# Designing a minibinder for an alkyl sulfatase C-terminal domain-containing protein

The target is an alkyl sulfatase C-terminal domain-containing protein from Burkholderiales.

Target sequence: MYLSGALELRDGPPTQAQSRVAFADLLQHTPIERFLESMAASLNAEKAGDGKLTIKMVFSDLKQAYVLRVANGVLRHEAIEPGTPVADADATLTVTHPFFIRMVTGQAGAMALLTSKETSIDGSRLALGRFFGLLDKPTGVFPIVTR

Starting binder: SLEAVIKIAIELIEELIEEIRKAGGGSPEERRKVIREAPDDVEFIRRLFEEELRREAEEEEEQ

A model of the two together, with the target as the first chain:
């Protein structure tokens, strides 16, 4: 279900930027796990093939962390304590919650991910690029229907 | 900025060259892995430039 219609009723159609900001505000209260479920559903299984990738994702301001594993064409996620080492992680991505929301709404792209003060990357930045490259994204706004 | 993209692209290219260099001294499996992954790595780097050009075009339209 597409939820951007409320913005279109104010003073004519909103710009693409206005729609993204409104969805970012709405999505700040959506649990992280819902976004991870959406990522898992968006994985391109044929492109992933028998490739393996392990990403540790840390939300620095929420004190939450997750292990994301791609194997056998499937993306799995598991909550962990932020300090739990993931020895086989190809990369560890540390982000703030607001940055993550900007990323999933298309307001922050790959350069922002690689350069923002709200992010930190340990390990392979190329592996992180490969991981996100396996996700089929809708044009424009991230899917809302997965919440 | 374009300057920032160039700087990051150079760093990622250096990472890719190092992976290729390591594979040259490694097993056949390591070489196959690098050969399989390199086109995706190059595409990721190219996409950084596309993203920045799109961002700059959007800023000009908002002027």
């Amino acid at each position: 279900m597409y939820l951007s219609g409320a913005l279109e009723l104010r003073d004519g159609p909103p710009t693409q930027a206005q729609s993204r900001v409104a969805f970012a505000d709405l999505l700040q209260h959506t649990p992280i796990e819902r976004f991870l479920e959406s990522m898992a559903a968006s994985l391109n299984a044929e492109k992933a093939g028998d490739g393996k990738l392990t990403i540790k994702m840390v939300f620095s301001d929420l004190k939450q962390a997750y292990v994301l594993r791609v194997a056998n064409g499937v993306l799995r996620h598991e909550a962990i304590e932020p300090g739990t080492p993931v020895a086989d992680a190809d990369a560890t991505l540390t982000v703030t919650h607001p940055f993550f929301i900007r990323m999933v709404t298309g307001q922050a792209g790959a350069m922002a991910l690689l350069t923002s003060k709200e992010t930190s990357i340990d390990g392979s930045r190329l592996a992180l690029g490969r991981f996100f490259g396996l996700l089929d994204k809708p044009t424009g706004v991230f899917p809302i229907v997965t919440r | 900025s374009l300057e920032a993209v160039i700087k990051i692209a150079i760093e990622l290219i250096e990472e890719l060259i190092e992976e290729i260099r390591k594979a040259g001294g490694g097993s056949p499996e390591e070489r196959r892995k690098v050969i399989r992954e390199a086109p995706d790595d190059v595409e990721f780097i190219r996409r950084l430039f596309e993203e920045e050009l799109r961002r700059e075009a959007e800023e000009e339209e908002e002027q």

Every structure here is computed, and every effect on binding is a prediction drawn from those structures, not a measurement.

## V5A/E11M

In the binder's first helix, V5 rests against the target's M111 and E11 forms a salt bridge with the target's R125. What happens when one shrinks and the other gives up its charge?

The result is a predicted loss, and the starting binder remains the working design. A5 only grazes M111, while M11 lies against R125 but cannot pair with its charge. The missing salt bridge is a plausible cause, though the two edits are not tested separately.

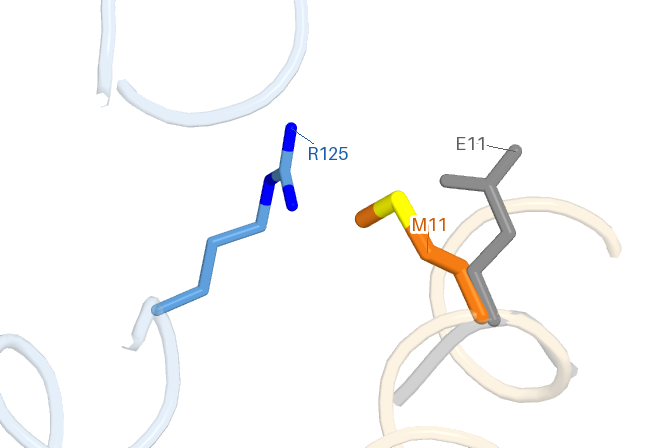
E11M beside the target's R125, with the old side chain in gray, the new one in orange and target residues in blue. In every panel, a dashed line is a polar contact in that particular model; the discussion ignores those that don't recur across predictions.

## D41G/F44Y

On the second helix, D41 touches the target's L126 and pairs with its R130, while F44 sits against the target's A110, L114 and G129. How does the binder fare with glycine and tyrosine here?

The predicted loss is large. Y44 keeps the ring's contacts, but G41 has no side chain and scarcely reaches L126 or R130. Losing the salt bridge, placing helix-weakening glycine in a helix and bringing a hydroxyl to a nonpolar patch could each contribute.

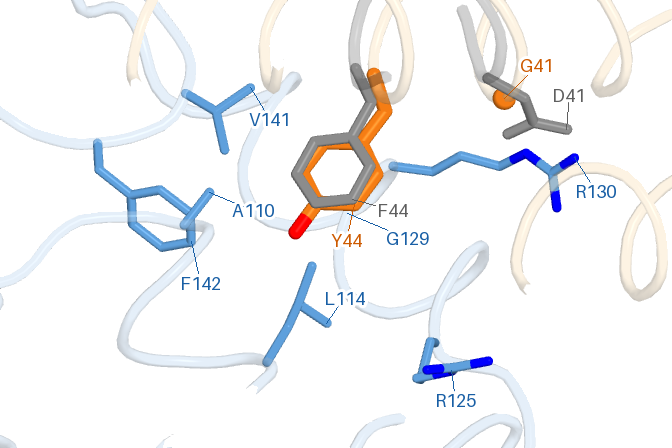
F44Y and D41G, with target residues including A110, L114, G129 and R130.

## E37R/L48M

The binder's E37 also forms a salt bridge with the target's R130, and its L48 contacts the target's A110, M111 and L114. What follows from reversing the charge and swapping leucine for flexible methionine?

The predicted effect is negative. R37 puts one positive charge beside another at R130. M48 keeps A110 and M111 but lets go of L114, as does the binder's F44. Repulsion, looser nonpolar packing or both may be responsible.

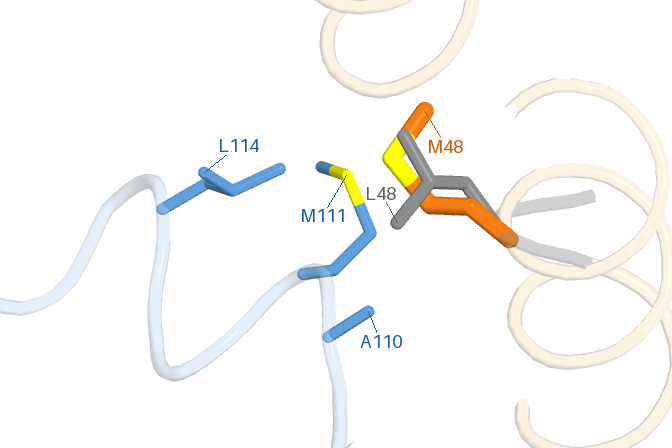
L48M with the target's A110, M111 and L114.

## F44I

The binder's F44 lays a flat ring against the target's A110, L114 and G129. Can isoleucine, also hydrophobic, do the same job?

This variant brings a large predicted loss, and the model cannot place it on the target reliably. Glycine at target position 129 leaves room for a broad side chain to approach the helix, and a shorter, branched one probably cannot cover that surface.

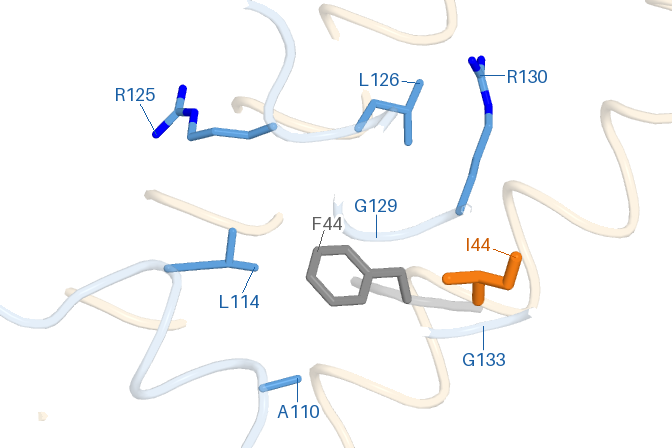
F44I with target residues including A110, L114 and G129.

## V5T/K33R

The binder's V5 contacts the target's M111, and its K33 sits near the like charge of the target's R130. What do a polar residue of valine's shape and a different positive residue do?

Together they give a predicted gain, and this variant becomes the working design. T5 only brushes M111, and R33 has no consistent partner in this model. Relief of repulsion near R130 is conceivable, but the contacts do not clearly explain the gain, and neither edit can be credited alone.

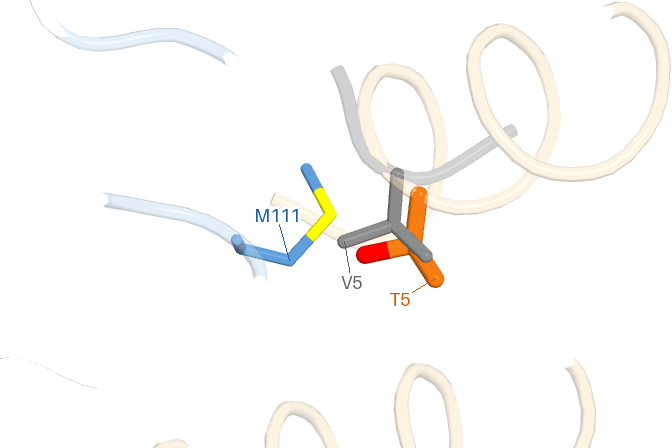
V5T beside the target's M111.

## L12W

In the first helix, the binder's L12 nestles against the target's R125 and L126. Does a much larger hydrophobic side chain suit this spot?

The predicted effect is strongly negative. No dependable bound arrangement emerges, so there are no new contacts to read. Tryptophan may be too bulky for the space leucine occupies.

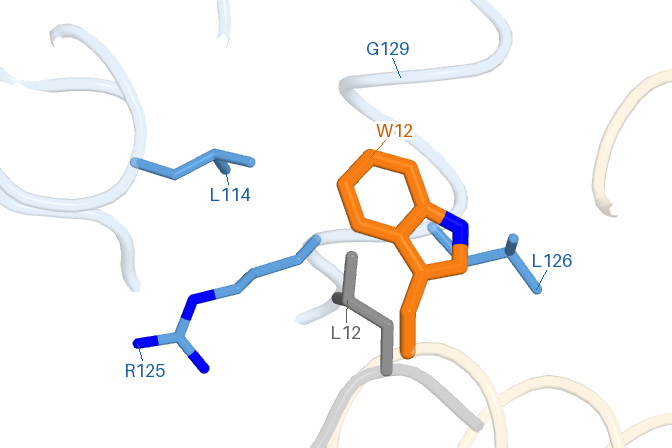
L12W with the target's L114, R125, L126 and G129.

## E37L/E51Q

The binder's E37 pairs with the target's R130. Its E51 touches the target's G109 and A110 and hydrogen-bonds to the backbone of A110 and M111. What if both charges are removed?

A large loss is predicted. L37 still touches R130 but makes no salt bridge, and Q51 loses the backbone hydrogen bonds, just skimming the target's A110 and P143. A110 and M111 begin a helix, where exposed backbone NH groups generally welcome a carboxylate. Both edits thus remove a plausible anchor, and their shares are unknown.

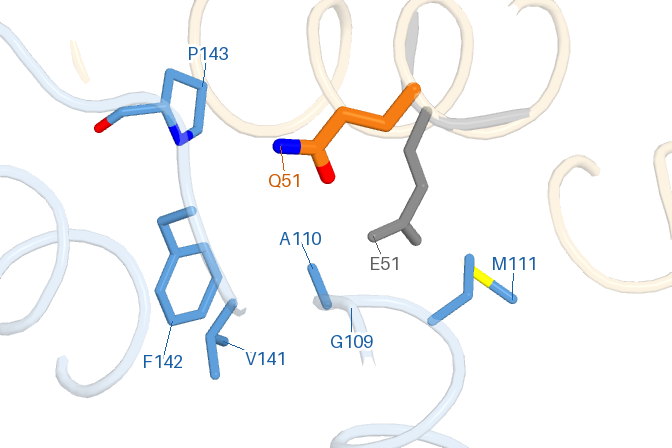
E51Q with target residues including G109, A110, M111 and P143.

## L12K

The binder's L12 is still in contact with the target's R125 and L126. How does slender, charged lysine compare?

It too gives a large predicted loss, with the binder's placement left uncertain. Lysine would bring a positive charge near R125 and offer L126 a poorer nonpolar partner. Taken with tryptophan, this suggests that the position needs both a moderate size and a hydrophobic character.

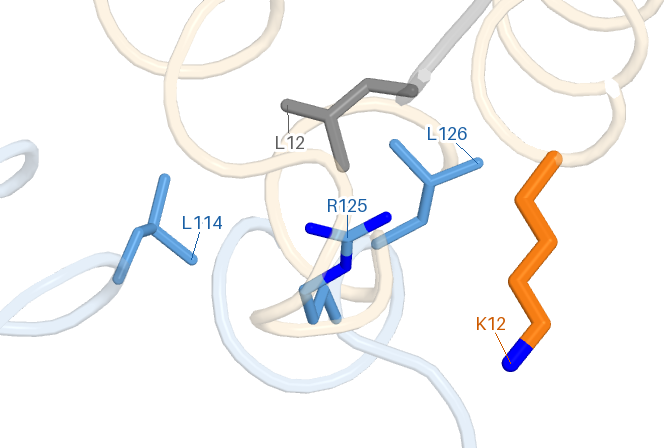
L12K, laid onto the earlier design's pose, with the target's L114, R125 and L126.

## E19N

E19, farther along the binder's first helix, makes no lasting contact with the target. Does a shorter, neutral side chain make a difference?

It does: the predicted effect is positive, and N19 joins T5 and R33 in the working design. N19 lightly touches the target's L126, and the binder's E15 now rests against the target's S124 as well as hydrogen-bonding to it. Removing a nearby negative charge may help E15 settle, though these small shifts are thin evidence for a cause.

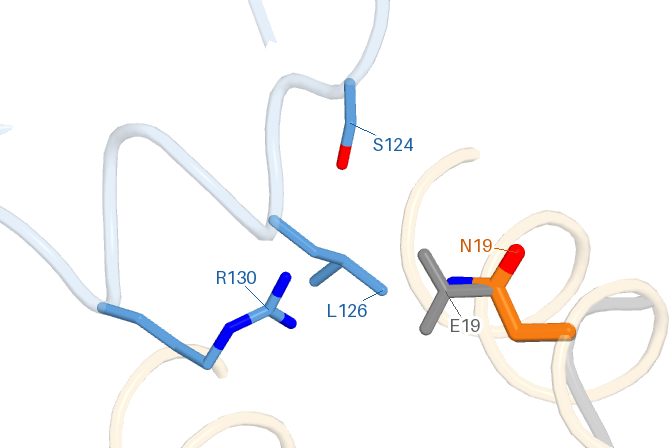
E19N with the target's S124, L126 and R130.

## E60A

E60 lies near the end of the binder's second helix and has no target partner. What does trimming it to alanine do?

The prediction is essentially unchanged, so the working design keeps E60. A60 is equally out of reach, which probably explains the indifference.

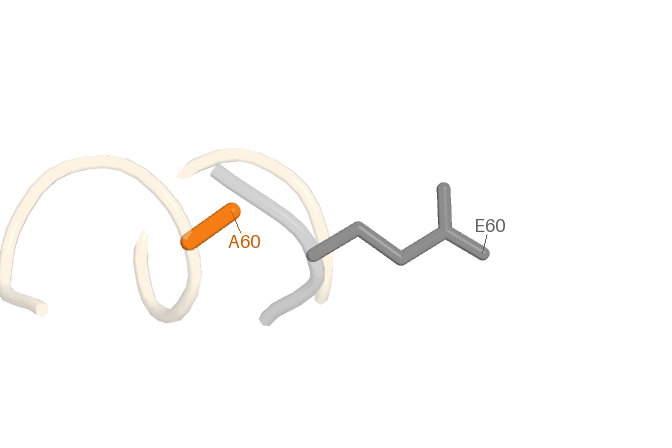
E60A, with no target residue close enough to be drawn.

## F44T

The binder's F44 spans the target's A110, L114 and G129. Can small, polar threonine take its place?

The predicted loss is large. T44 reaches only G129, and other contacts go too: the binder's I8 leaves the target's M111, and its L48 leaves A110 and L114. As with isoleucine, a smaller branched residue seems unable to replace the ring, which may support the whole hydrophobic cluster.

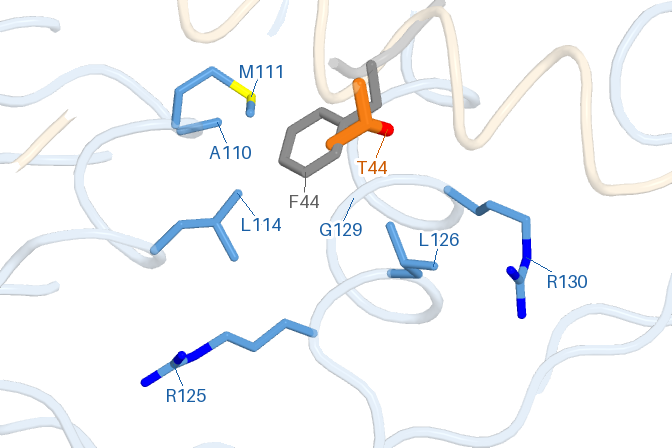
F44T with target residues including A110, M111, L114 and G129.

## E15N/D41H

The binder's E15 hydrogen-bonds to the target's S124 and touches its L126, while D41 touches L126 and pairs with the target's R130. Can other polar residues stand in for these acids?

The predicted effect is heavily negative, and the model finds no convincing way to dock the variant. Asparagine may be too short to reach S124, and mostly neutral histidine is unlikely to preserve the salt bridge. Either edit could be the main cause.

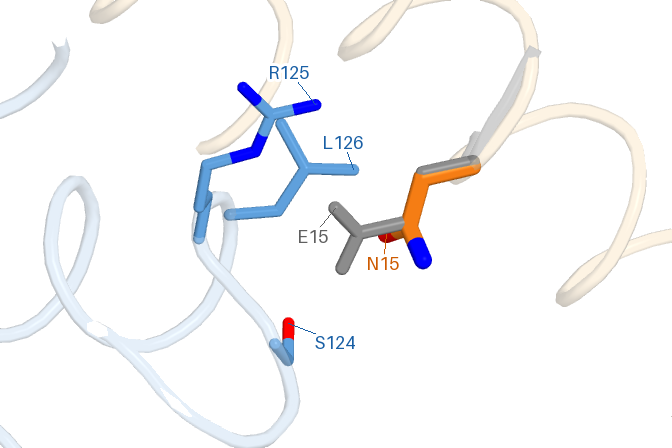
E15N, laid onto the earlier design's pose, with the target's S124, R125 and L126.

## N19Q/E51K

The binder's N19 just brushes the target's L126, and its E51 touches the target's G109 and bonds to the backbone of A110 and M111. What comes of lengthening one and reversing the other's charge?

The pair produces a large predicted loss. Q19 makes only glancing contact with the target's S124, L126 and R130, while K51 has no stable contact at all. Lysine cannot accept hydrogen bonds from backbone NH groups, making it the likelier cause. That fits the earlier variant containing Q51, although neither edit at 51 is isolated.

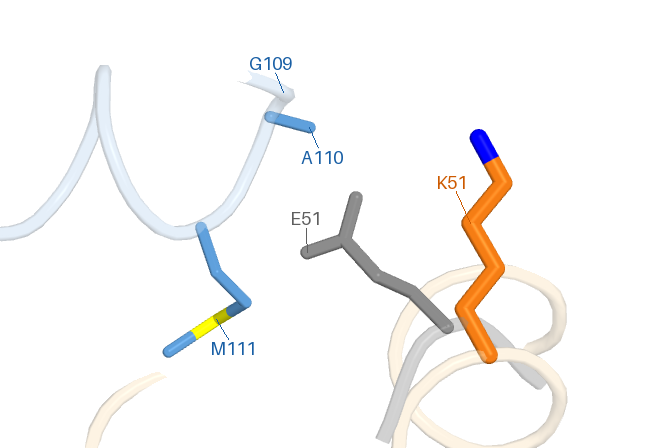
E51K with the target's G109, A110 and M111.

## I35V/E62Q

Neither I35 nor E62, both in the binder's second helix, holds a contact with the target. Do conservative edits here register?

The predicted effect is neutral, and neither is carried forward. V35 and Q62 also stay clear of the target, so the interface presumably feels little of either.

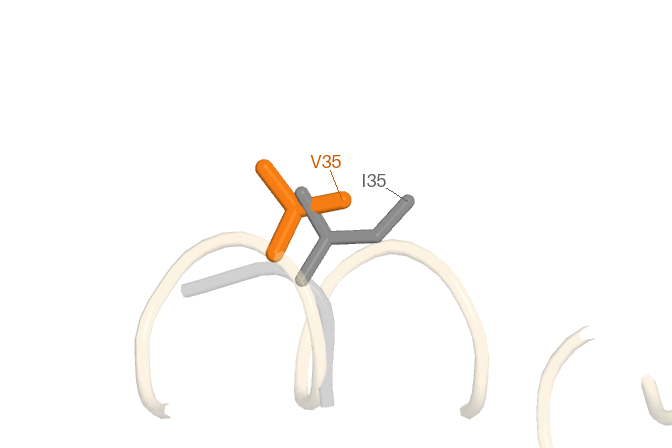
I35V, with no target residue close enough to be drawn.

## R54A

The binder's R54 sits about a helical turn beyond E51, with no regular target contact. Does removing its long, charged side chain matter?

There is no appreciable predicted gain or loss, and R54 stays. A54 makes no contact either, suggesting that this side chain contributes little to the interface.

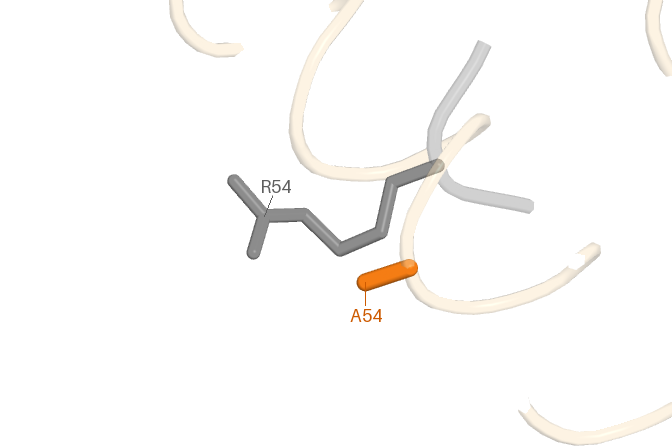
R54A, with no target residue close enough to be drawn.

## R33E

In the current working design's model, the binder's R33 forms a salt bridge with the target's D90 while lying near its positive R130. What does the opposite charge do?

The prediction hardly moves, and R33 is kept. E33 has no persistent target contact. An attraction and a repulsion disappear together and may cancel, or both may be weak.

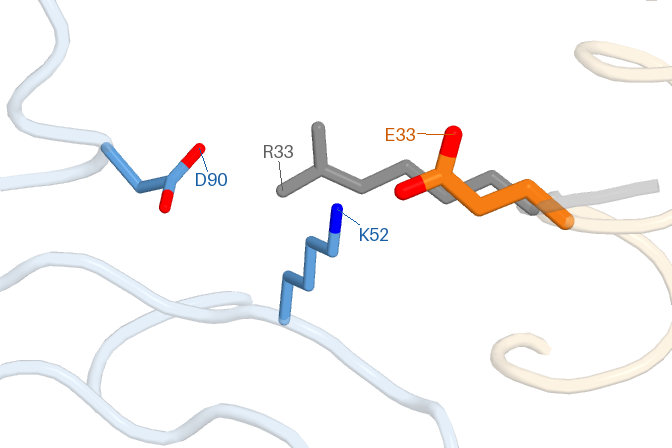
R33E with the target's K52 and D90.

## R33K

The binder's R33 still pairs with the target's D90 near R130. What happens when the original lysine returns?

Again the predicted effect is neutral, and the working design stands. K33 remains near R130 without the D90 salt bridge. Arginine, glutamate and lysine perform alike in this background, so the bridge seems dispensable, and K33R is a doubtful explanation for the earlier gain.

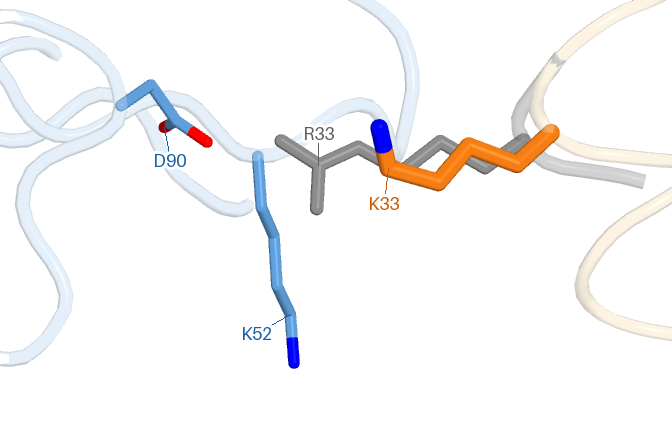
R33K with the target's K52 and D90.

## G24A/E37D

G24, at the end of the binder's first helix, has no target partner, while E37 pairs with the target's R130. How do an added methyl group and a shorter acid fare?

The variant is predicted to be about level with the working design and is not adopted. A24 stays out of contact and D37 preserves the salt bridge, while the binder's R47 comes near the like-charged K47 of the target. Charge may matter more than length at 37, consistent with the losses for variants carrying arginine or leucine there, though each had a second edit.

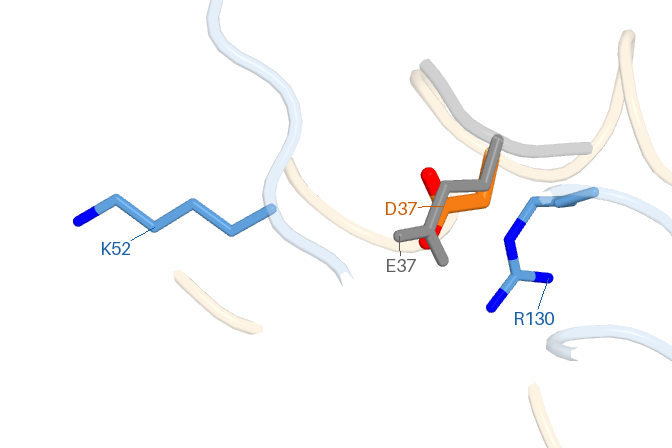
E37D with the target's K52 and R130.

## The resulting design

The best design carries V5T/E19N/K33R. Its interface is modelled with confidence, and it shows a large predicted gain over the start.

Final binder: SLEATIKIAIELIEELIENIRKAGGGSPEERRRVIREAPDDVEFIRRLFEEELRREAEEEEEQ

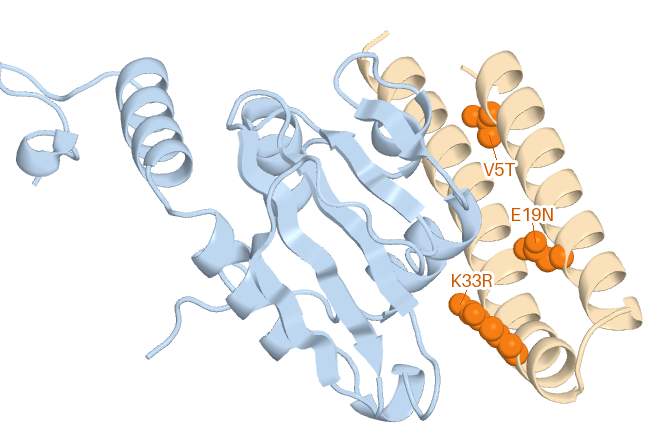
The whole final complex, with the target in pale blue, the binder in pale orange and the side chains that differ from the start as orange spheres.

## What this target wants from a binder

The predictions favor a closely fitted hydrophobic center. The binder's F44 covers the target's A110, L114 and G129, its L12 meets R125 and L126, and its I8 and L48 gather around M111 and L114. Single edits give the clearest guidance: keep phenylalanine at 44 and leucine at 12, avoiding smaller branched residues at the former and bulky or positive ones at the latter.

Around this center, the predictions favor acidic binder residues: E11 for the target's R125, E15 for S124, D41 and either acid at 37 for R130, and E51 for the backbone of A110 and M111. Variants that neutralize or reverse these charges all show predicted losses, though the evidence comes from paired edits.

At the rim, neutral asparagine is favored over glutamate at binder position 19, and T5 belongs to a favorable pair of edits. Position 33 tolerates either charge, and the edits tried at 24, 35, 54, 60 and 62 leave predicted binding about the same.